User: The target is the PRD domain of the transcriptional regulatory protein DagR from Salmonella typhimurium.

Target sequence: RYGDQIEERVTLLIGCVEQVLGFSLPENLVNPLRKHFLALIGYVQRGLIPQLYSSSLILDRCKDEYDNATLLCRKINELLHIQCPATEVVWLCLFLKECRHYRQRI

Starting minibinder: GVQEVLELVEEVRQAARKGDTEKMQRVYEQLIDTVIDIIDDDAENDDIPEQDKEREREIIINSLTDLPADIADAIAELAQ

Modelled complex:
């Protein structure tokens, strides 16, 4: 378990996001996603405490993304051995929503 | 637009530095609502070049990436 490369696990997580979306992401969407997962690892490993957030807004405005974001958080917890804060569900909902609009234009 | 998002992000940070957790939560929800509006409105607006839409949302998404660590650092500093 020790010595596993973080970048390899982040690459696996990017693949999970693409699987949920049903298409491969262009580099201009992969780059912010990679940076996000590296940042997430960084602050969670420092023991930084997640924020308190209402989920009713996300459930109302990101219904189509919410189940997928929750599934992705479980994959993140498994692959990175962390507990995703509530802000991660929010971030993934917003990212997935952006990606779906991108898909509609290609 | 993007300016409002950046202002709301800074307002969340300032509330965190003051320990005002109720304001922090309220402004965070306002921020999320605003970001969703931008994502949905830009998708419906064909007059904005696609490259500009992508640049705006990249700025927004990166700002949201940094915010949880900034909030947690601010809260930890107050606990000292």
């Amino acid at each position: 378990r020790y010595g596993d490369q973080i970048e390899e696990r982040v690459t696996l997580l990017i693949g999970c996001v693409e699987q949920v979306l049903g298409f491969s992401l262009p580099e201009n969407l992969v780059n912010p996603l990679r940076k996000h997962f590296l940042a997430l690892i960084g602050y969670v490993q420092r023991g930084l405490i997640p924020q308190l957030y209402s989920s009713s807004l996300i459930l109302d405005r990101c219904k189509d993304e919410y189940d997928n974001a929750t599934l992705l958080c479980r994959k993140i917890n498994e692959l990175l051995h962390i507990q995703c804060p509530a802000t991660e569900v929010v971030w993934l909902c917003l990212f997935l929503k952006e990606c779906r609009h991108y898909r509609q234009r290609i | 637009g993007v300016q409002e998002v950046l202002e709301l992000v800074e307002e969340v940070r300032q509330a965190a530095r003051k320990g005002d957790t109720e304001k922090m939560q309220r402004v965070y929800e306002q921020l999320i609502d605003t970001v969703i509006d931008i994502i949905d409105d830009d998708a419906e607006n064909d007059d904005i070049p696609e490259q500009d839409k992508e640049r705006e949302r990249e700025i927004i998404i990166n700002s949201l990436t940094d915010l949880p660590a900034d909030i947690a650092d601010a809260i930890a500093e107050l606990a000292q």

All structures and outcomes here are computed, not measured.

Is binding stronger or weaker with the binder changes D33M, I36Q and I39D?

Advisor: Weaker, by prediction, so the start remains the parent sequence. In helix 2, M33 loses the salt bridge to target R61, Q36 gives up packing against target C62, L94 and K97, and D39 puts a negative charge near target E98. Lost nonpolar contact and poorer charge pairing may both contribute.

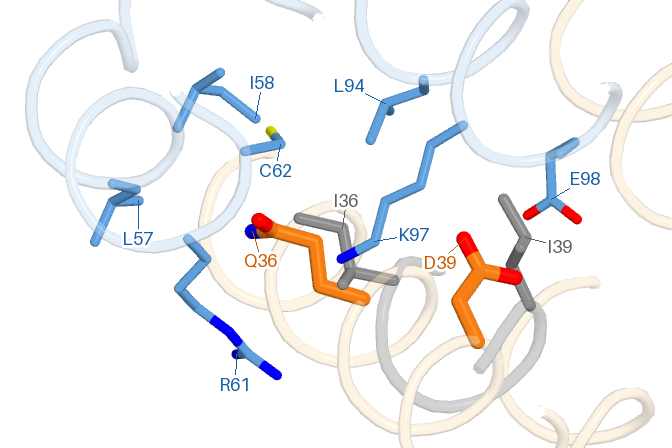
I36Q and I39D, with old side chains gray, new ones orange, and target residues including R61, L94, K97 and E98 blue. Dashes in these pictures mark polar contacts in a single prediction; the text follows the consensus of the predictions, so the two can differ.

User: Is binding lost with Y28M and D40T?

Advisor: Yes, predicted binding declines sharply. In the parent sequence, Y28 rests on target T87, while D40 forms a salt bridge with target K97 and a hydrogen bond with H101. The mutant cannot be placed reliably, so its contacts offer no explanation.

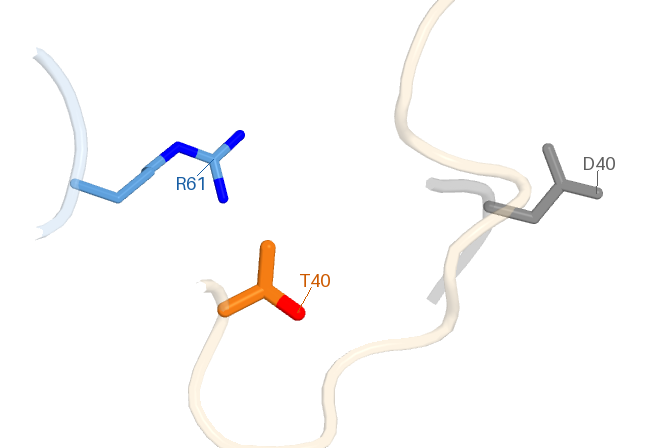
D40T with target R61, the old binder overlaid on the new pose.

User: Following P68F, A69W and I75N, how does the binder compare with the parent sequence?

Advisor: It is predicted to bind comparably. Along helix 3, F68 trades target Y43 for L52, T87 and W91, while W69 keeps target Y43 and adds A39, L40 and P50. N75 adds a hydrogen bond to the target's Q51 backbone. Helix 2 loses contacts, possibly offsetting these gains, and the parent sequence stays.

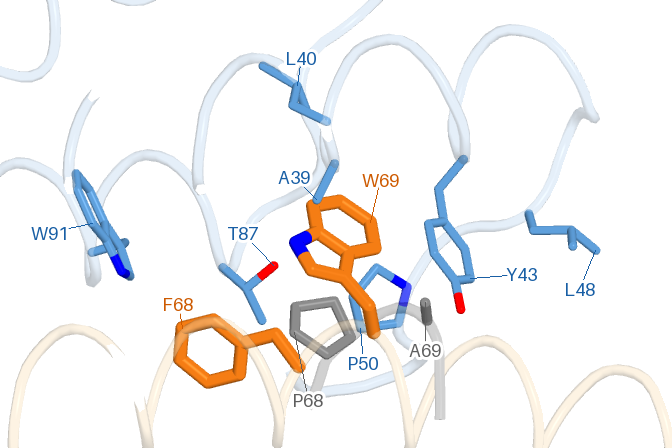
A69W and P68F among target A39, Y43, P50, T87 and W91.

User: Do D33E and I36L improve binding, or are they a liability?

Advisor: Neither; they are modelled as neutral. E33 keeps its charge but loses the salt bridge to target R61. L36 covers much the same patch as isoleucine, including target L94 and K97, which may explain the tolerance.

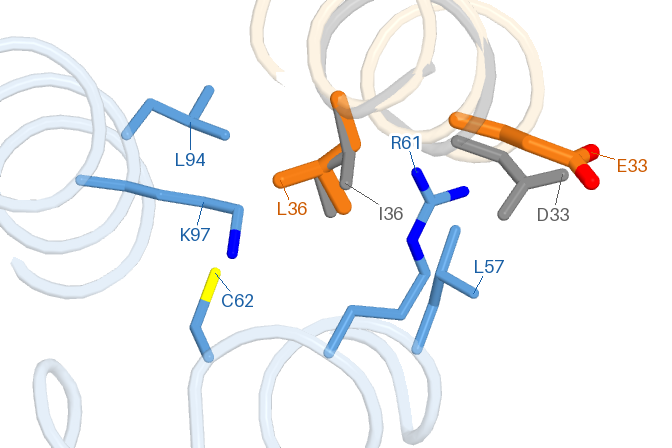
I36L and D33E beside target L57, R61, L94 and K97.

User: Which word fits binding with E29Q, I61W and I71H: stronger or weaker?

Advisor: Neither; the prediction is about equal. Binder positions 29 and 71 previously only graze the target; now Q29 hydrogen-bonds to its Y53 backbone and H71 meets its P50. W61 extends beyond target W91 to P32, L94, F95 and E98. However, binder D33 loses its bonds to target R61. The changes are not kept.

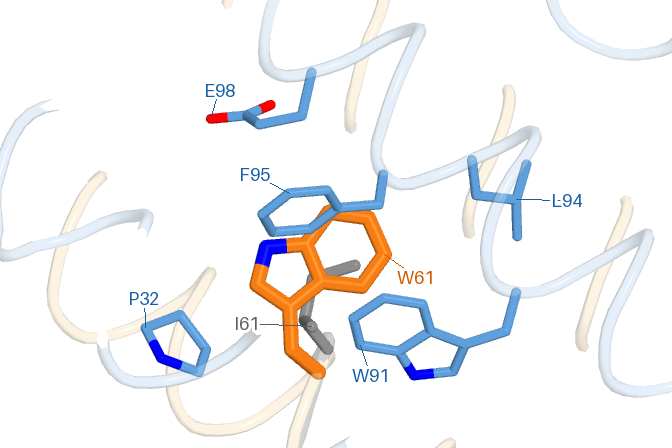
I61W with target P32, W91, L94, F95 and E98.

User: Is binding lost with Y28F and E29Y?

Advisor: Yes, computed binding falls steeply. Without the hydroxyl, F28 shifts from target T87 to L52 and V90, while Y29 lies against target L57, which glutamate only brushes. Farther along, binder I36 loses target K97, and binder D40 its hydrogen bond to target H101. Helix 2 may sit less well, though these contacts hardly explain so large a drop.

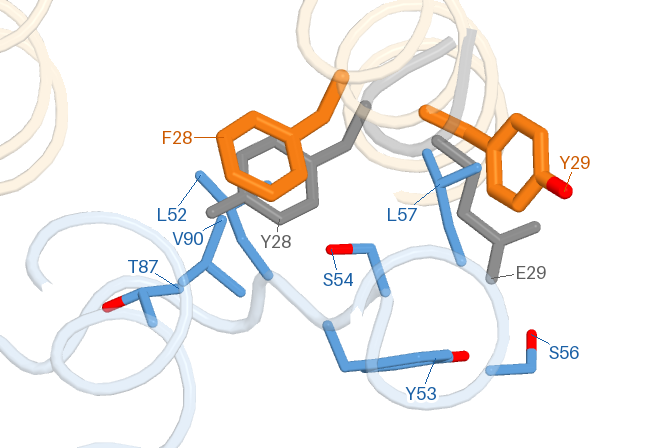
Y28F and E29Y near target L52, L57, T87 and V90.

User: After Y28W, I36W and L64S, how does the mutant compare with the parent sequence?

Advisor: It is predicted to bind far worse, and its placement is uncertain. The original I36 nestles among target R61, C62, L94 and K97, where tryptophan may be too bulky. But Y28, on target T87, and L64, skimming target W91 and L94, change too, so the cause is unresolved.

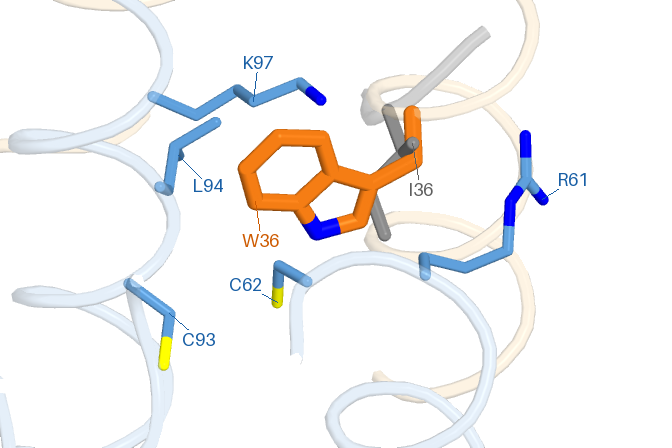
I36W with target R61, C62, L94 and K97.

User: Do I39H and I61M help binding, or are they a liability?

Advisor: They slightly improve predicted binding, and this mutant becomes the parent sequence. M61 retains isoleucine's contacts with target W91 and also reaches L94 and F95, a hydrophobic patch that plausibly suits a flexible nonpolar chain. H39 keeps target K97 and exchanges H101 for E98. Binder E54 also gains a salt bridge to target R105. Neither change can be credited alone.

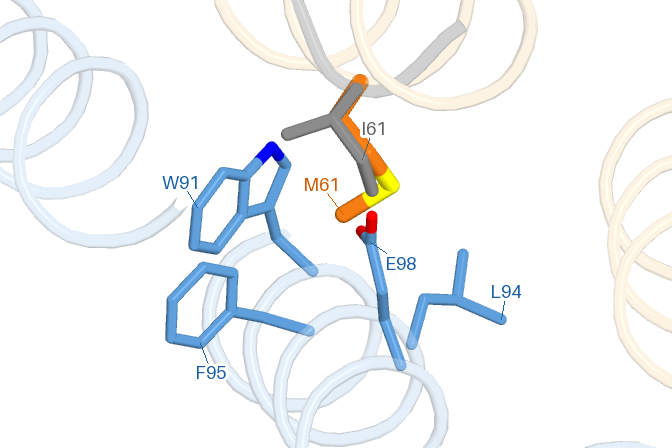
I61M against target W91, L94, F95 and E98.

User: Pick the word for binding with H39I and R57F: stronger or weaker?

Advisor: Stronger, by prediction, and both changes join M61 in the parent sequence. The restored I39 touches target L94 as well as K97 and E98. In helix 3, F57 gives up arginine's salt bridge to target E98 but still lies against it and adds target L29 and F95. Covering this nonpolar surface may outweigh the lost charge pair.

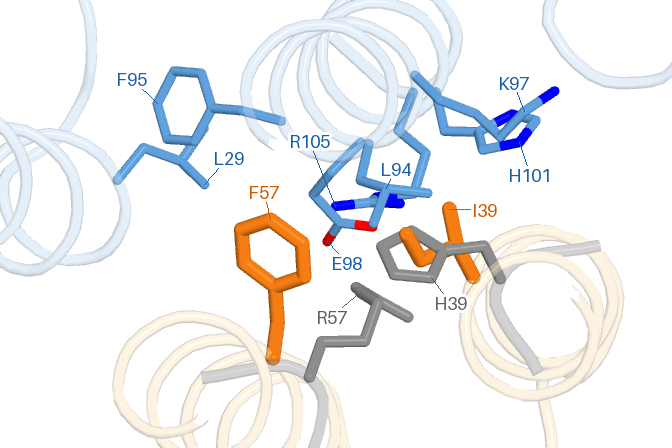
H39I and R57F among target L29, L94, F95, K97 and E98.

User: Is binding lost with Y28M and I32T?

Advisor: No, it is predicted to hold, leaving the parent sequence unchanged. M28 moves from target L52 and T87 to Y53, and the smaller T32 keeps target L57 and I58 but loses V90. The earlier drop involving Y28M thus seems to depend on its companion change or the surrounding sequence.

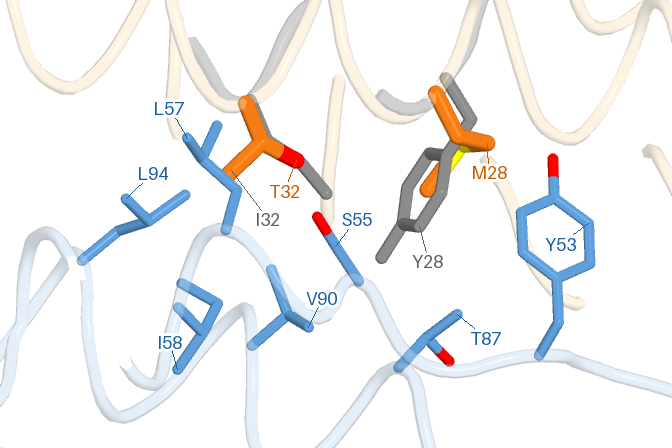
I32T and Y28M near target Y53, L57, I58 and V90.

User: With E58A and I75Q, how does binding compare with the parent sequence?

Advisor: It is comparable in the model. Shortening E58 removes its contact with target P32, while Q75 stays against target Q51 and adds a hydrogen bond to its backbone. These effects may be small or may cancel.

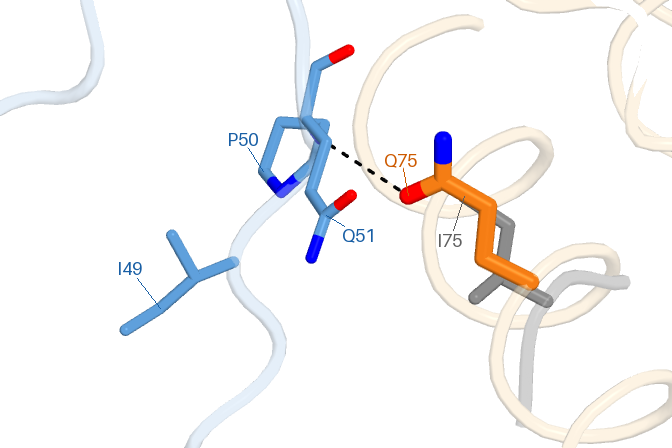
I75Q beside target I49, P50 and Q51.

User: Are Y28H and D33E an improvement or a liability?

Advisor: Neither; their computed effect is neutral. H28 leaves target L52 and T87 for Y53, and E33 again loses the bonds to target R61 while staying on L57. Aspartate's salt bridge here appears dispensable.

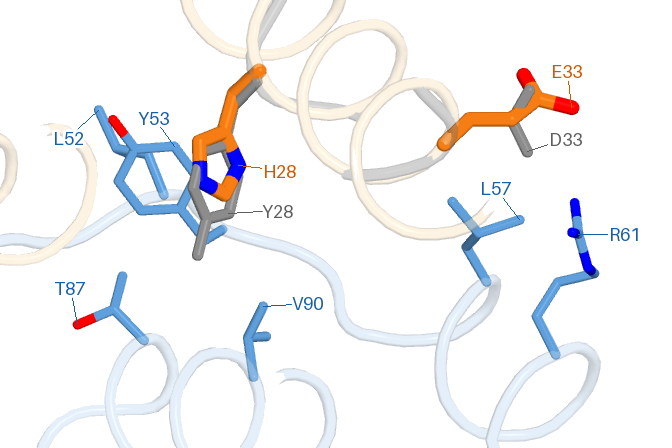
Y28H and D33E with target Y53, L57, R61 and T87.

User: Is binding stronger or weaker with A43Q, N62V and L64I?

Advisor: Neither; it is expected to be about equal. Q43 keeps alanine's contact with target H101 and hydrogen-bonds to R105. V62 trades target K35 for P32, and I64 settles onto target W91. Binder D40 switches its salt bridge from target K97 to R61, so the interface rearranges without evident benefit.

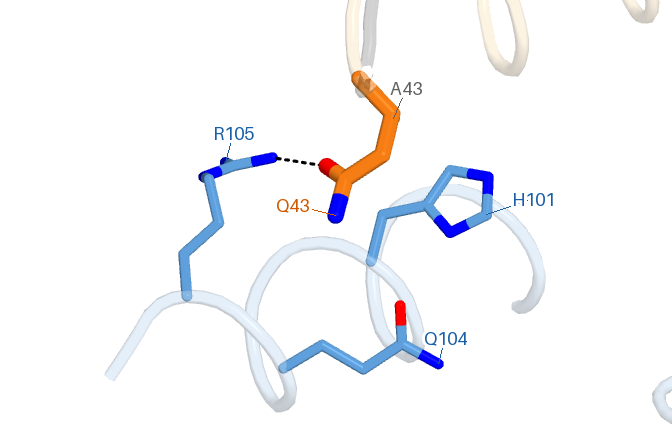
A43Q near target H101, Q104 and R105.

User: Do E29L and L64V cost any binding?

Advisor: No, predicted binding is preserved. L29 contacts target S54 and L57 instead of S55, and V64 meets target W91, which leucine only skims. Binder E58, P68 and I75 lose contacts, perhaps balancing that out.

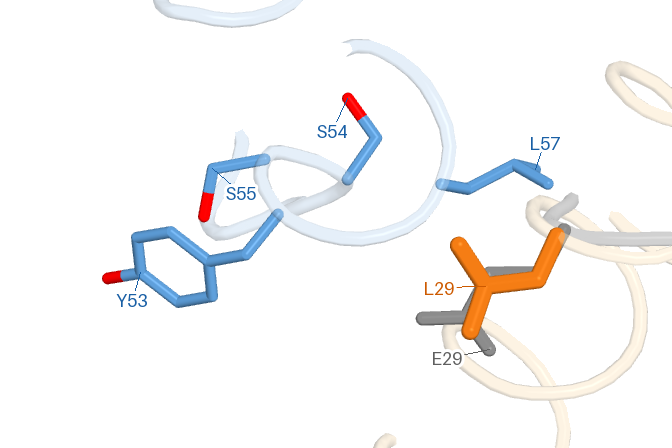
E29L beside target S54, S55 and L57.

User: Following A43N and T65H, how does the binder compare with the parent sequence?

Advisor: It is modelled to bind similarly. N43 adds a hydrogen bond to target R105. H65 exchanges threonine's hydrogen bonds to target H36 and W91 for one to the P32 backbone, and its ring spreads over target P32, K35, H36 and W91. The broader packing may compensate.

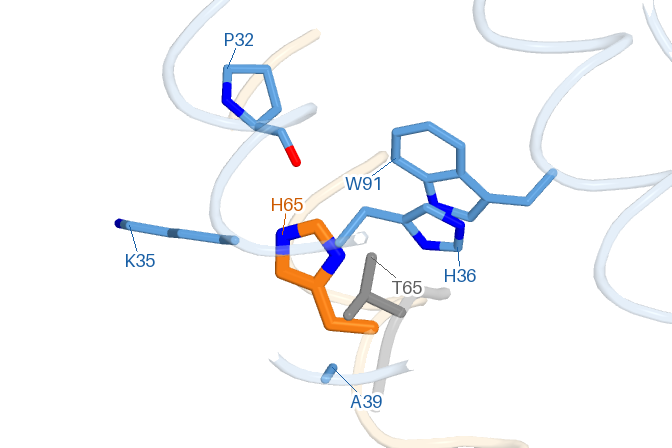
T65H among target P32, K35, H36 and W91.

User: Do D33E, A69K and D73E improve binding or hinder it?

Advisor: Neither, according to the prediction. E33 once more lets go of target R61, but K69 rests on target Y43 as alanine does, and E73 preserves the salt bridge to target R46. Either acid seems to serve at 73.

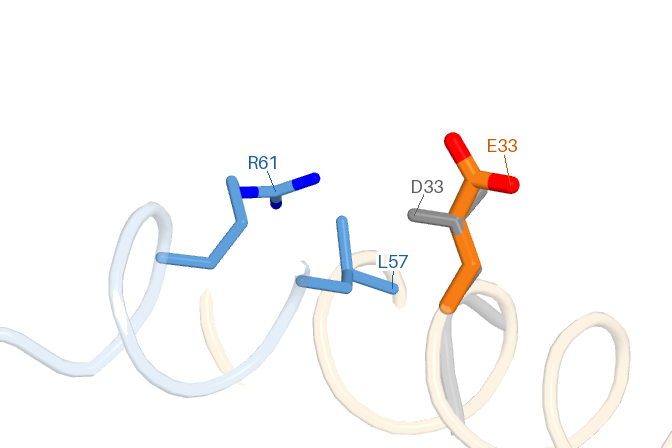
D33E with target L57 and R61.

User: Which describes binding with D40S and M61I: stronger or weaker?

Advisor: Neither; computed binding is about equal, so D40 and M61 stay. The short, neutral S40 loses the bonds to target K97 and H101. I61 keeps target W91 and gains P32 but loses L94 and F95. The contacts do not clearly explain why this costs so little.

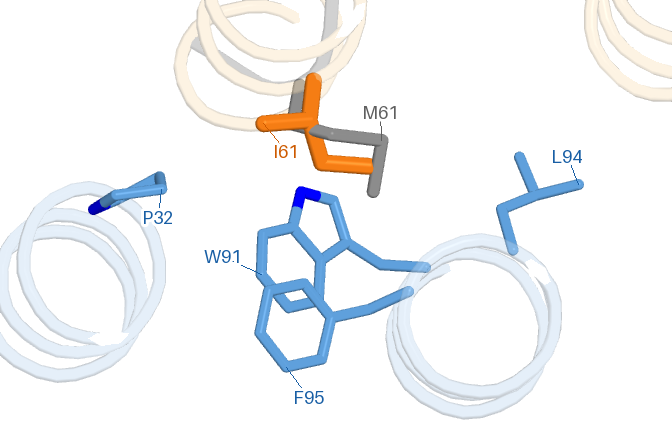
M61I near target P32, W91, L94 and F95.

User: Is binding lost with Q25W, E29Q and P68S?

Advisor: No, a slight gain is predicted, and this mutant becomes the parent sequence. In helix 2, W25 gives up a hydrogen bond to the target's Y53 backbone but spans its Q51, Y53 and T87. Q29 moves from target S55 to L57, while S68 largely withdraws from target Y43, P50 and T87. Binder Y28 also gains target Y53 and V90. Wider aromatic packing may help, though no change is isolated.

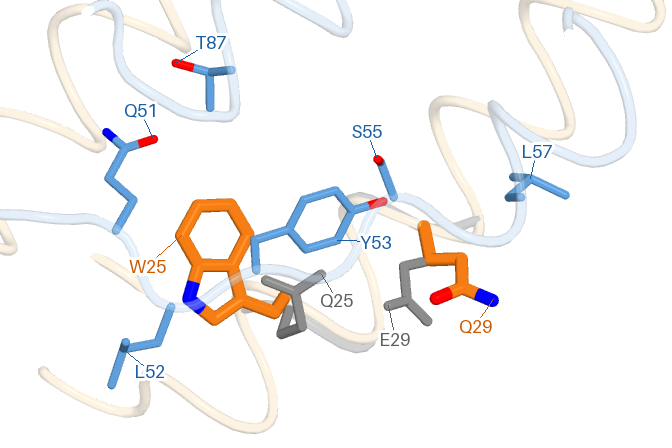
Q25W and E29Q beside target Q51, Y53, L57 and T87.

User: Which design ranks best overall?

Advisor: The one carrying Q25W, E29Q, R57F, I61M and P68S. It is predicted to bind far better than the start, with a confidently modelled interface.

Its sequence: GVQEVLELVEEVRQAARKGDTEKMWRVYQQLIDTVIDIIDDDAENDDIPEQDKEREFEIIMNSLTDLSADIADAIAELAQ

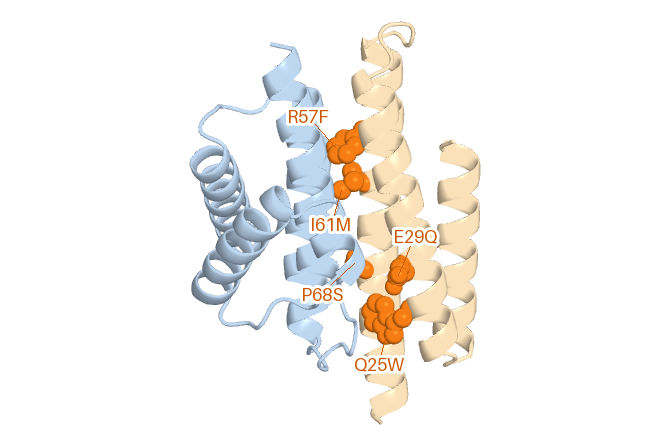
The whole final complex, with the target pale blue, the binder pale orange and side chains that differ from the start as orange spheres.

User: What does this target want from a binder?

Advisor: The predictions favor nonpolar coverage by helices 2 and 3, although every preference is inferred from combined changes. Aliphatic side chains at binder 32, 35, 36 and 39 gather around target L94. Phenylalanine at 57 covers target L29 and F95 and, together with isoleucine at 39, gives the clearest gain. Methionine at 61, on target W91, L94 and F95, and tryptophan at 25, by target Y53, accompany smaller gains.

Around this core, acids at binder 33 and 37 pair with target R61, and those at 40, 50 and 73 with target K97, R105 and R46, respectively. Binder T65 hydrogen-bonds to target H36 and W91. The bonds from 33, 40 and 65 appear replaceable, and extra hydrogen bonds from 43 or 75 bring no evident gain.

The predictions argue against combining a polar residue at 36 with an acid at 39, near target E98, and suggest caution with tryptophan at 36. Tyrosine is the safest choice at binder 28: some mutants tolerate its replacement, but every steep predicted loss includes a change there.